Side-chain changes in a minibinder against a DUF192 protein

A loop tryptophan, with several phenylalanines for company, was the most distinctive residue of this site on the DUF192 domain-containing protein from Bacillales. The binder was a helical miniprotein of 76 residues. Nothing was measured here: structures and binding effects alike were computed predictions.

Target sequence: MNSLIRTIPYSIELADSFFKRLRGLMFRKVELKEEGLWIIPCNSIHMCFMNFSIDAVFLSKEGRIVRMVEDLKPWRFVKPIKNAYSVIELPSGTIKRHDLKIGEIIKI

Starting binder, the initial lead: FKLSPASAAFFARASGDLSPDEKYMALQIMSDFDKATDDEQREFLGLVDPGLPDTPRPAMARFFKAFVEFNRRRNQ

Folding the sequences together gives this model.
Amino acid sequence: MNSLIRTIPYSIELADSFFKRLRGLMFRKVELKEEGLWIIPCNSIHMCFMNFSIDAVFLSKEGRIVRMVEDLKPWRFVKPIKNAYSVIELPSGTIKRHDLKIGEIIKI
Amino acid sequence: FKLSPASAAFFARASGDLSPDEKYMALQIMSDFDKATDDEQREFLGLVDPGLPDTPRPAMARFFKAFVEFNRRRNQ
Repeated sequence: MNSLIRTIPYSIELADSFFKRLRGLMFRKVELKEEGLWIIPCNSIHMCFMNFSIDAVFLSKEGRIVRMVEDLKPWRFVKPIKNAYSVIELPSGTIKRHDLKIGEIIKI
Repeated sequence: FKLSPASAAFFARASGDLSPDEKYMALQIMSDFDKATDDEQREFLGLVDPGLPDTPRPAMARFFKAFVEFNRRRNQ
């Protein structure tokens, strides 16, 4: 189990209102570039109305990575994850680029 | 998932062409939509109506087009 604290050098928008969580990145035409969306509370993802792939990083209440999905395609989904409290949606490839690992803590 | 009675009736009538995975996604979106304010619902419907992605699965695209029409008629 890796306890490393990670900071991702991207501009992360917080989606903590009902409508921000509902819309997410739906209908956006331009891919994420060194930016992301942190959706809280949230334990699942659907990619309906998405125009690009993302990397999804699910976090516990303590900010610990409990699940990661690389290159999640439009019109796919991730069913609710019991231990997840939030998810960060990041540019596809971010998990590999920054070598993120289950158990690490993401500081935003 | 908790849908309003109107939305549940719509889903029951309109979802027959959807695969199990598509049904799950549609239910998630409809449940979130039912929780939104009137203004938020209006904004969402405006995005769906003109802004369907160029590559939606055909059944889901047809489903959400019907959903927009259902909501327009309900508000007349």

1. As a result of D32→E/E40→I, predicted affinity fell sharply. Binder D32, in helix 2, had rested against target L22, and E40, in helix 3, against target F19. One mutation lengthened an acid and the other replaced an acid with a branched hydrocarbon. The mutant could not be placed reliably, so contacts offered no explanation.

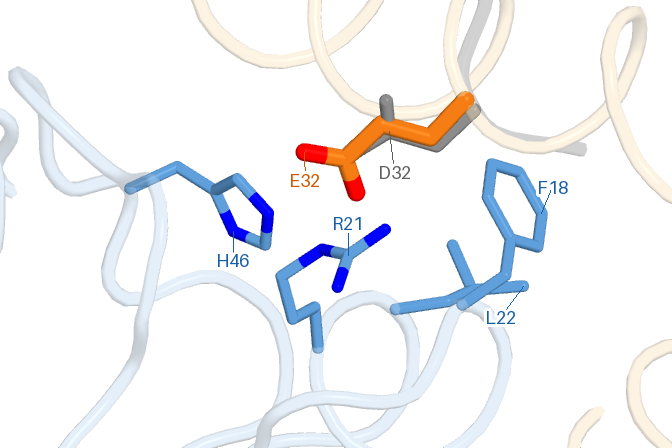
Binder D32→E near target F18, R21, L22 and H46, with the old side chain gray, the new one orange and target residues blue. Throughout, dashed lines are the polar contacts of just the one model drawn; the description keeps to bonds found in a majority of the models.

2. The change was E40→M/F64→I, and the modelled hold on the target became much looser. Binder E40 had met target F19, while F64, in helix 4, had met target F49. No dependable complex emerged. Losing the aromatic pairing may have hurt, but so may losing the glutamate.

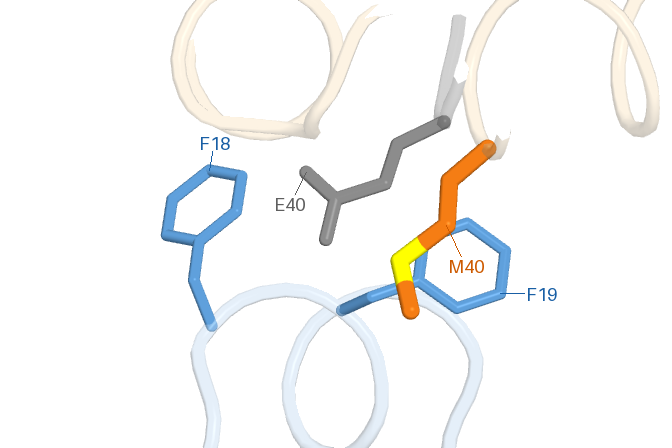
Binder E40→M, overlaid on the earlier pose, near target F18 and F19.

3. For I29→Q/L47→F, the computed change in binding was a large decrease. Binder I29 had nestled against target H46, C48 and F49, and L47 against target F27. The mutant's position was uncertain. A polar amide probably suited that largely nonpolar patch poorly, although the bulkier ring at 47 could also have interfered.

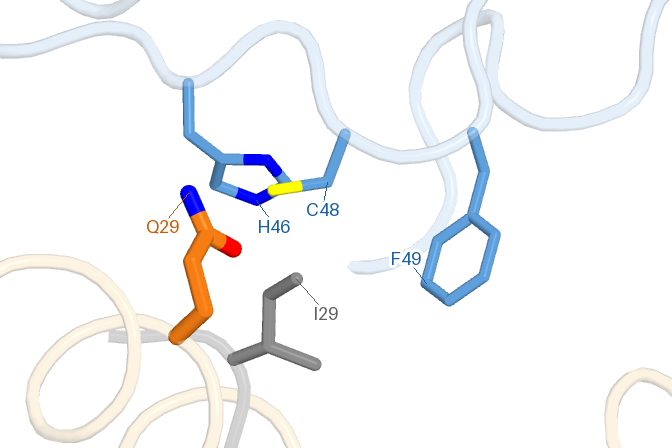
Binder I29→Q, overlaid on the earlier pose, near target H46, C48 and F49.

4. With D21→M/F64→R, the predicted association deteriorated severely. Binder D21 had touched target F77, and F64 target F49, but the new contacts could not be trusted. Burying arginine in a greasy environment is generally costly, which made it a plausible, though unisolated, cause.

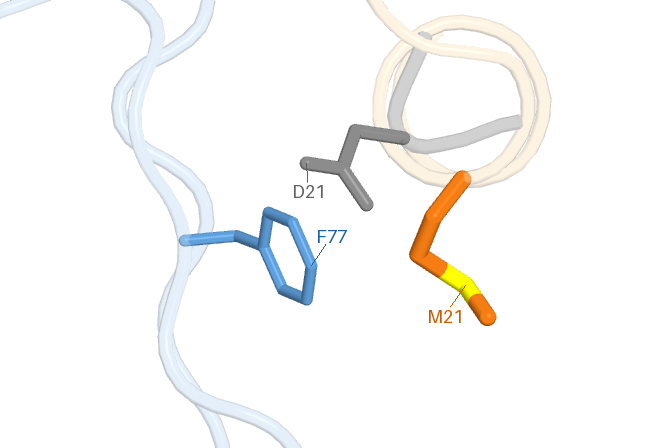
Binder D21→M beside target F77.

5. For this binder, M25→L/I29→Q greatly hindered predicted binding. Binder M25 had reached target H46, C48, W75 and F77, with I29 a helical turn away on H46, C48 and F49. As in mutant 3, there was no convincing arrangement, which cast further suspicion on the shared glutamine.

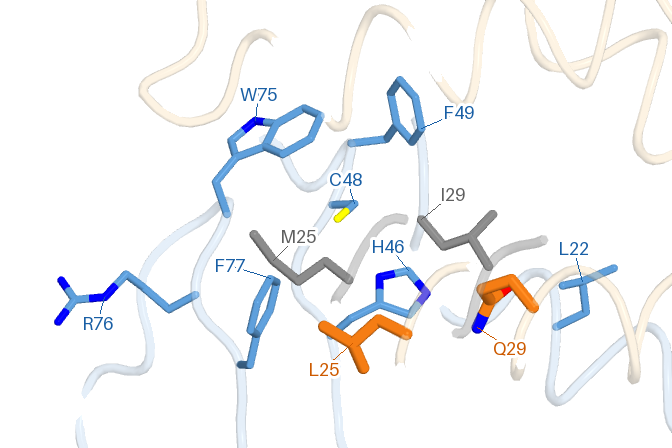
Binder M25→L/I29→Q among target residues including H46, C48, F49, W75 and F77.

6. Modeling suggested that, upon Y24→R/P53→L, the binder lost much of its affinity. Binder Y24 had leaned on target F77, and P53 on target F49. The pair removed an aromatic ring and a backbone constraint together, and without a reliable structure neither could be singled out.

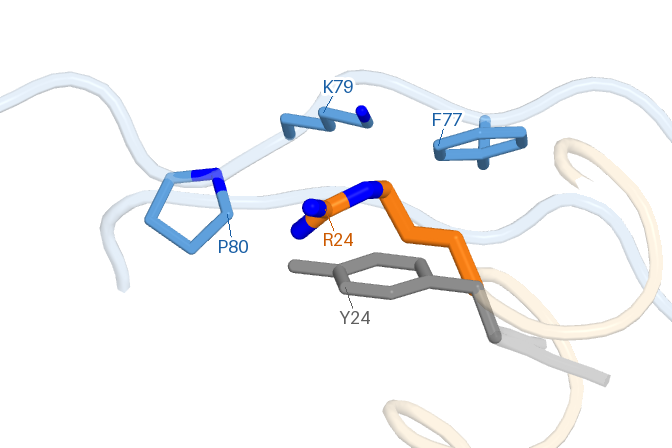
Binder Y24→R, overlaid on the earlier pose, near target F77, K79 and P80.

7. As a result of Y24→L/M25→L, predicted affinity decreased. Binder L24 did not maintain the tyrosine's contact with target F77, and L25 kept target H46 and F77 but released C48 and W75. Binder T55 picked up target W75 as M60 lost it, and I29 lost target F49. The shorter leucines together seemed to cover these loops less well.

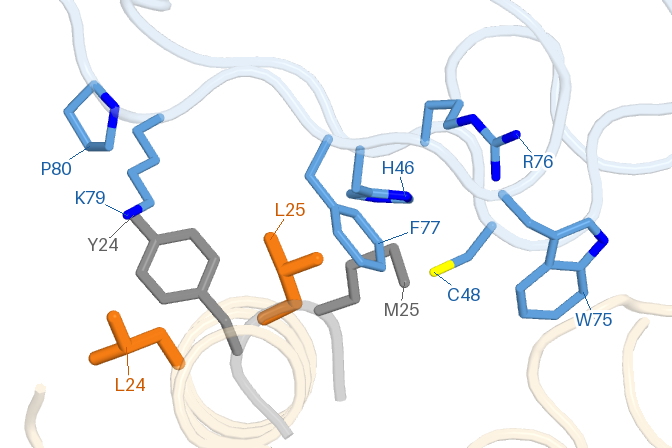
Binder Y24→L/M25→L facing target residues including H46, C48, W75 and F77.

8. The change to L47→T/M60→Y loosened the computed hold. Binder T47 only grazed target F27, where leucine had packed, and Y60 met target C48 instead of W75. Binder D21 gained a salt bridge to target K79, and F33 and D49 reached target L22 and F27, respectively. These gains apparently could not compensate, as binder I29 also left target C48 and F49, and E43 lost its salt bridge to target R23.

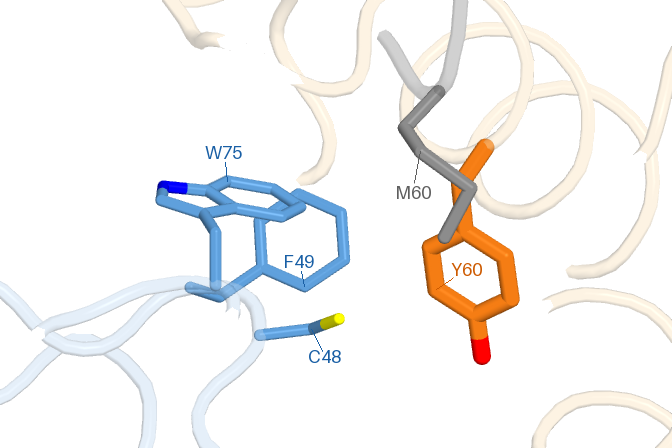
Binder M60→Y near target C48, F49 and W75.

9. For I29→V/A36→M, the computed change in binding was an increase. Binder V29 kept target C48 and F49 while giving up H46, and loop residue M36 lay against target F19, where alanine had touched F18. Binder M25 added target R76, and T55 added W75. Unlike glutamine, valine preserved a branched hydrocarbon at 29, while methionine offered more nonpolar surface; either could have helped. This mutant became the current lead.

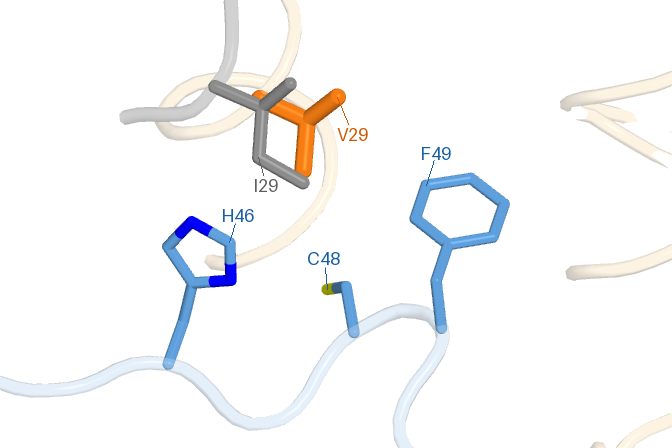
Binder I29→V beside target H46, C48 and F49.

10. With M25→L/L47→Q, the predicted association seemed to hold, and the current lead was kept. Binder L25 retained target C48, W75 and F77, exchanging R76 for H46, and Q47 still lay on target F27. Glutamine may have supplied reach that threonine lacked. Leucine's acceptance at 25 hinted that losing Y24 had hurt mutant 7, though the backgrounds differed.

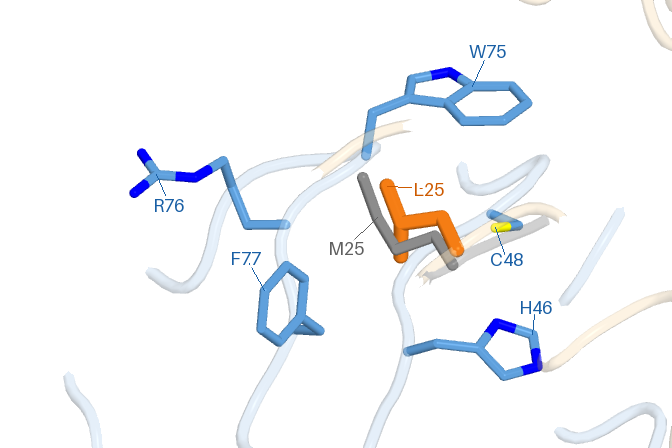
Binder M25→L among target H46, C48, W75, R76 and F77.

11. For this binder, Y24→Q/E43→I strongly hindered modelled binding. In the current lead, Y24 touched target F77 and K79, while E43 lay on target F19 and paired with the charge of R23. No trustworthy placement was found. Loss of the ring, the salt bridge or both might have been responsible.

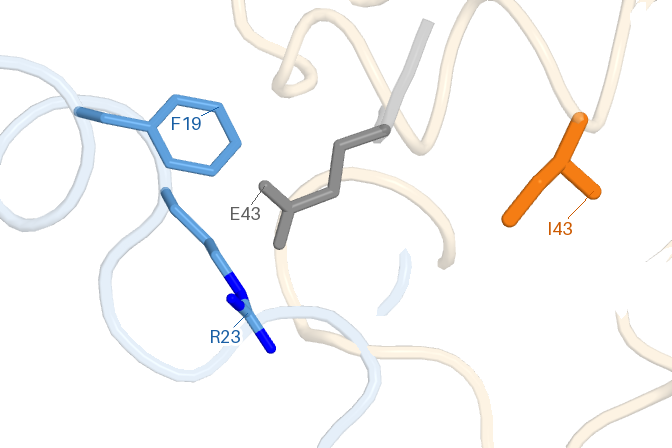
Binder E43→I, overlaid on the earlier pose, near target F19 and R23.

12. Modeling suggested that, upon Q28→M/T55→V, the binder gained affinity. Binder M28 kept the glutamine's contact with target H46 and added F77, V55 stayed on target W75, and V29 now met target H46. Both mutations put nonpolar groups of similar size in place of polar ones beside aromatic rings, probably making burial easier. Both were carried into the current lead.

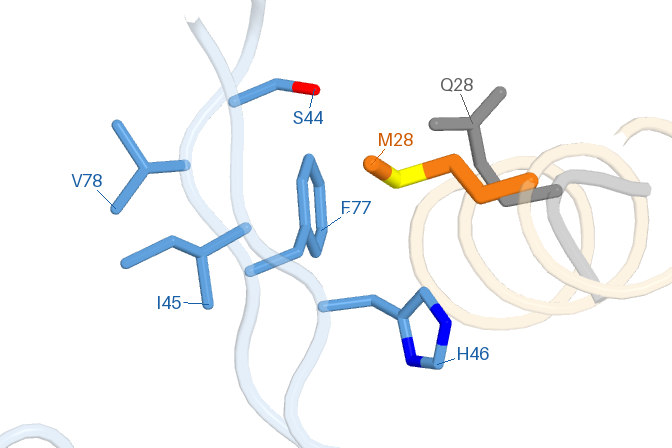
Binder Q28→M near target S44, I45, H46, F77 and V78.

13. As a result of V48→R/F64→Y, expected affinity declined. Binder R48 still touched target F27 and F49, and Y64 still touched target F49 and W75. Binder M28 and V29 gained packing, D54 made a backbone hydrogen bond to target W75, and R57 no longer sat near the like charge of target R76. The contacts thus did not explain the decline; placing polar groups among aromatic rings may have carried a desolvation cost.

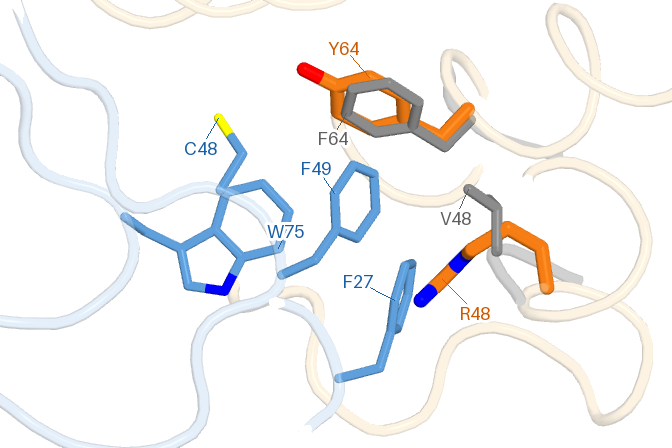
Binder V48→R/F64→Y around target F27, C48, F49 and W75.

14. The change was M28→G/M60→A, and the predicted hold became far looser. Binder position 28 let go of target H46 and F77, and position 60 of target W75. A contact between binder V29 and target F49, and separation of binder R57 from target R76, did not rescue it. Lost packing was the likely cause, and glycine may also have weakened helix 2.

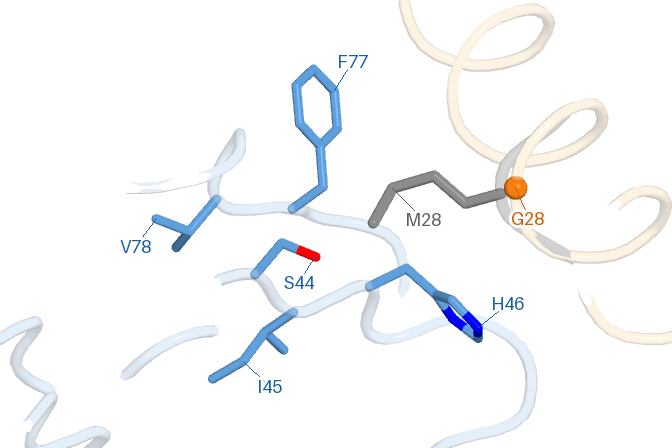
Binder M28→G near target S44, I45, H46, F77 and V78.

15. For M36→T/N75→L, computed binding increased. Binder T36 touched target F18, F19 and L22, where methionine had met only F19. Binder M28 added target S44 and I45, and F33 reached target L22. The compact threonine seemed to fit this helical patch better. Binder position 75 made no lasting target contact before or after, but leucine might have helped through helix 4. Both mutations entered the current lead.

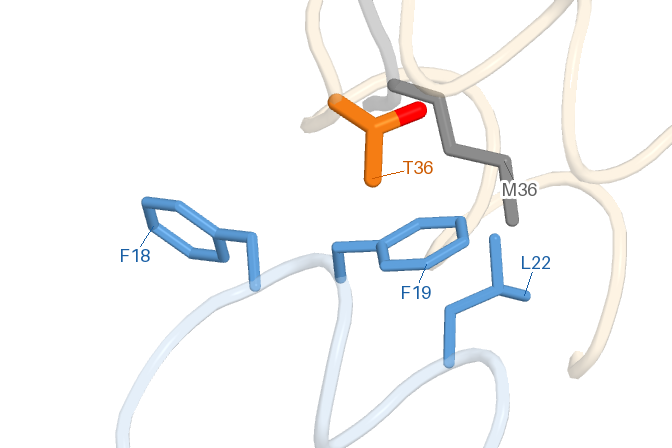
Binder M36→T beside target F18, F19 and L22.

16. With T36→D/F44→Y, the modelled association deteriorated greatly. Binder D36 merely brushed target F18, losing F19 and L22, while Y44 kept target M26 but lost L22 and F27. Binder F33 also left target L22. A carboxylate and an added hydroxyl probably suited this oily surface poorly, though their effects were not separated.

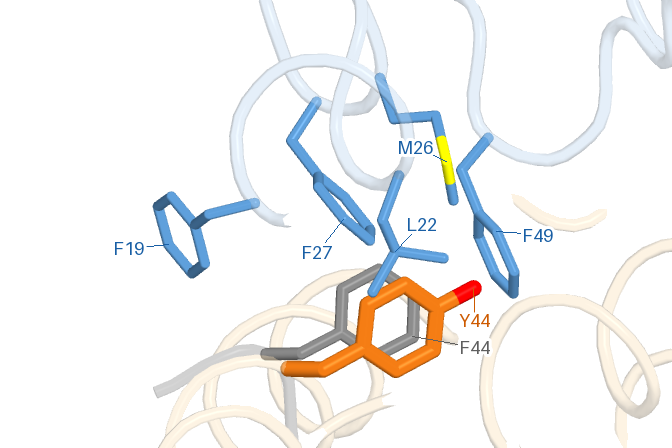
Binder F44→Y among target F19, L22, M26, F27 and F49.

The best design overall was mutant 15, which carried Q28→M/I29→V/A36→T/T55→V/N75→L and ranked far above the start in the predictions.

Final binder: FKLSPASAAFFARASGDLSPDEKYMALMVMSDFDKTTDDEQREFLGLVDPGLPDVPRPAMARFFKAFVEFNRRRLQ

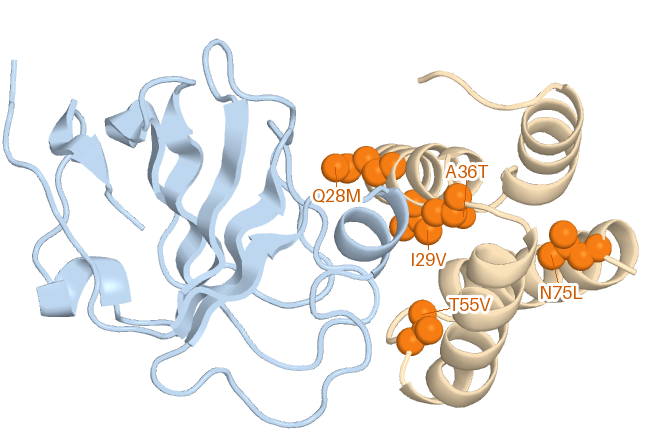
The whole final complex, with the target pale blue, the binder pale orange and side chains that differ from the start as orange spheres.

The predictions favored broad nonpolar coverage of this target. Against the target loops bearing H46, C48, W75 and F77, they favored binder helix 2 with tyrosine at 24, methionine or possibly leucine at 25, methionine at 28 and a small branched hydrocarbon at 29. Binder V55, M60 and F64 covered target W75, and V48, V55 and F64 covered target F49. Across target F18, F19, L22, M26 and F27, the preferred binder had a compact, uncharged threonine at 36, phenylalanine at 44 and enough length at 47 to reach F27, with its glutamates at 40 and 43 retained beside F19.

The predictions disfavored mutants with charge at binder positions 36, 48 or 64, glutamine at 29, tyrosine at 44, 60 or 64, no ring at 24, or truncated side chains at 28 and 60. Because the mutations came in pairs, each single-position preference remained an inference.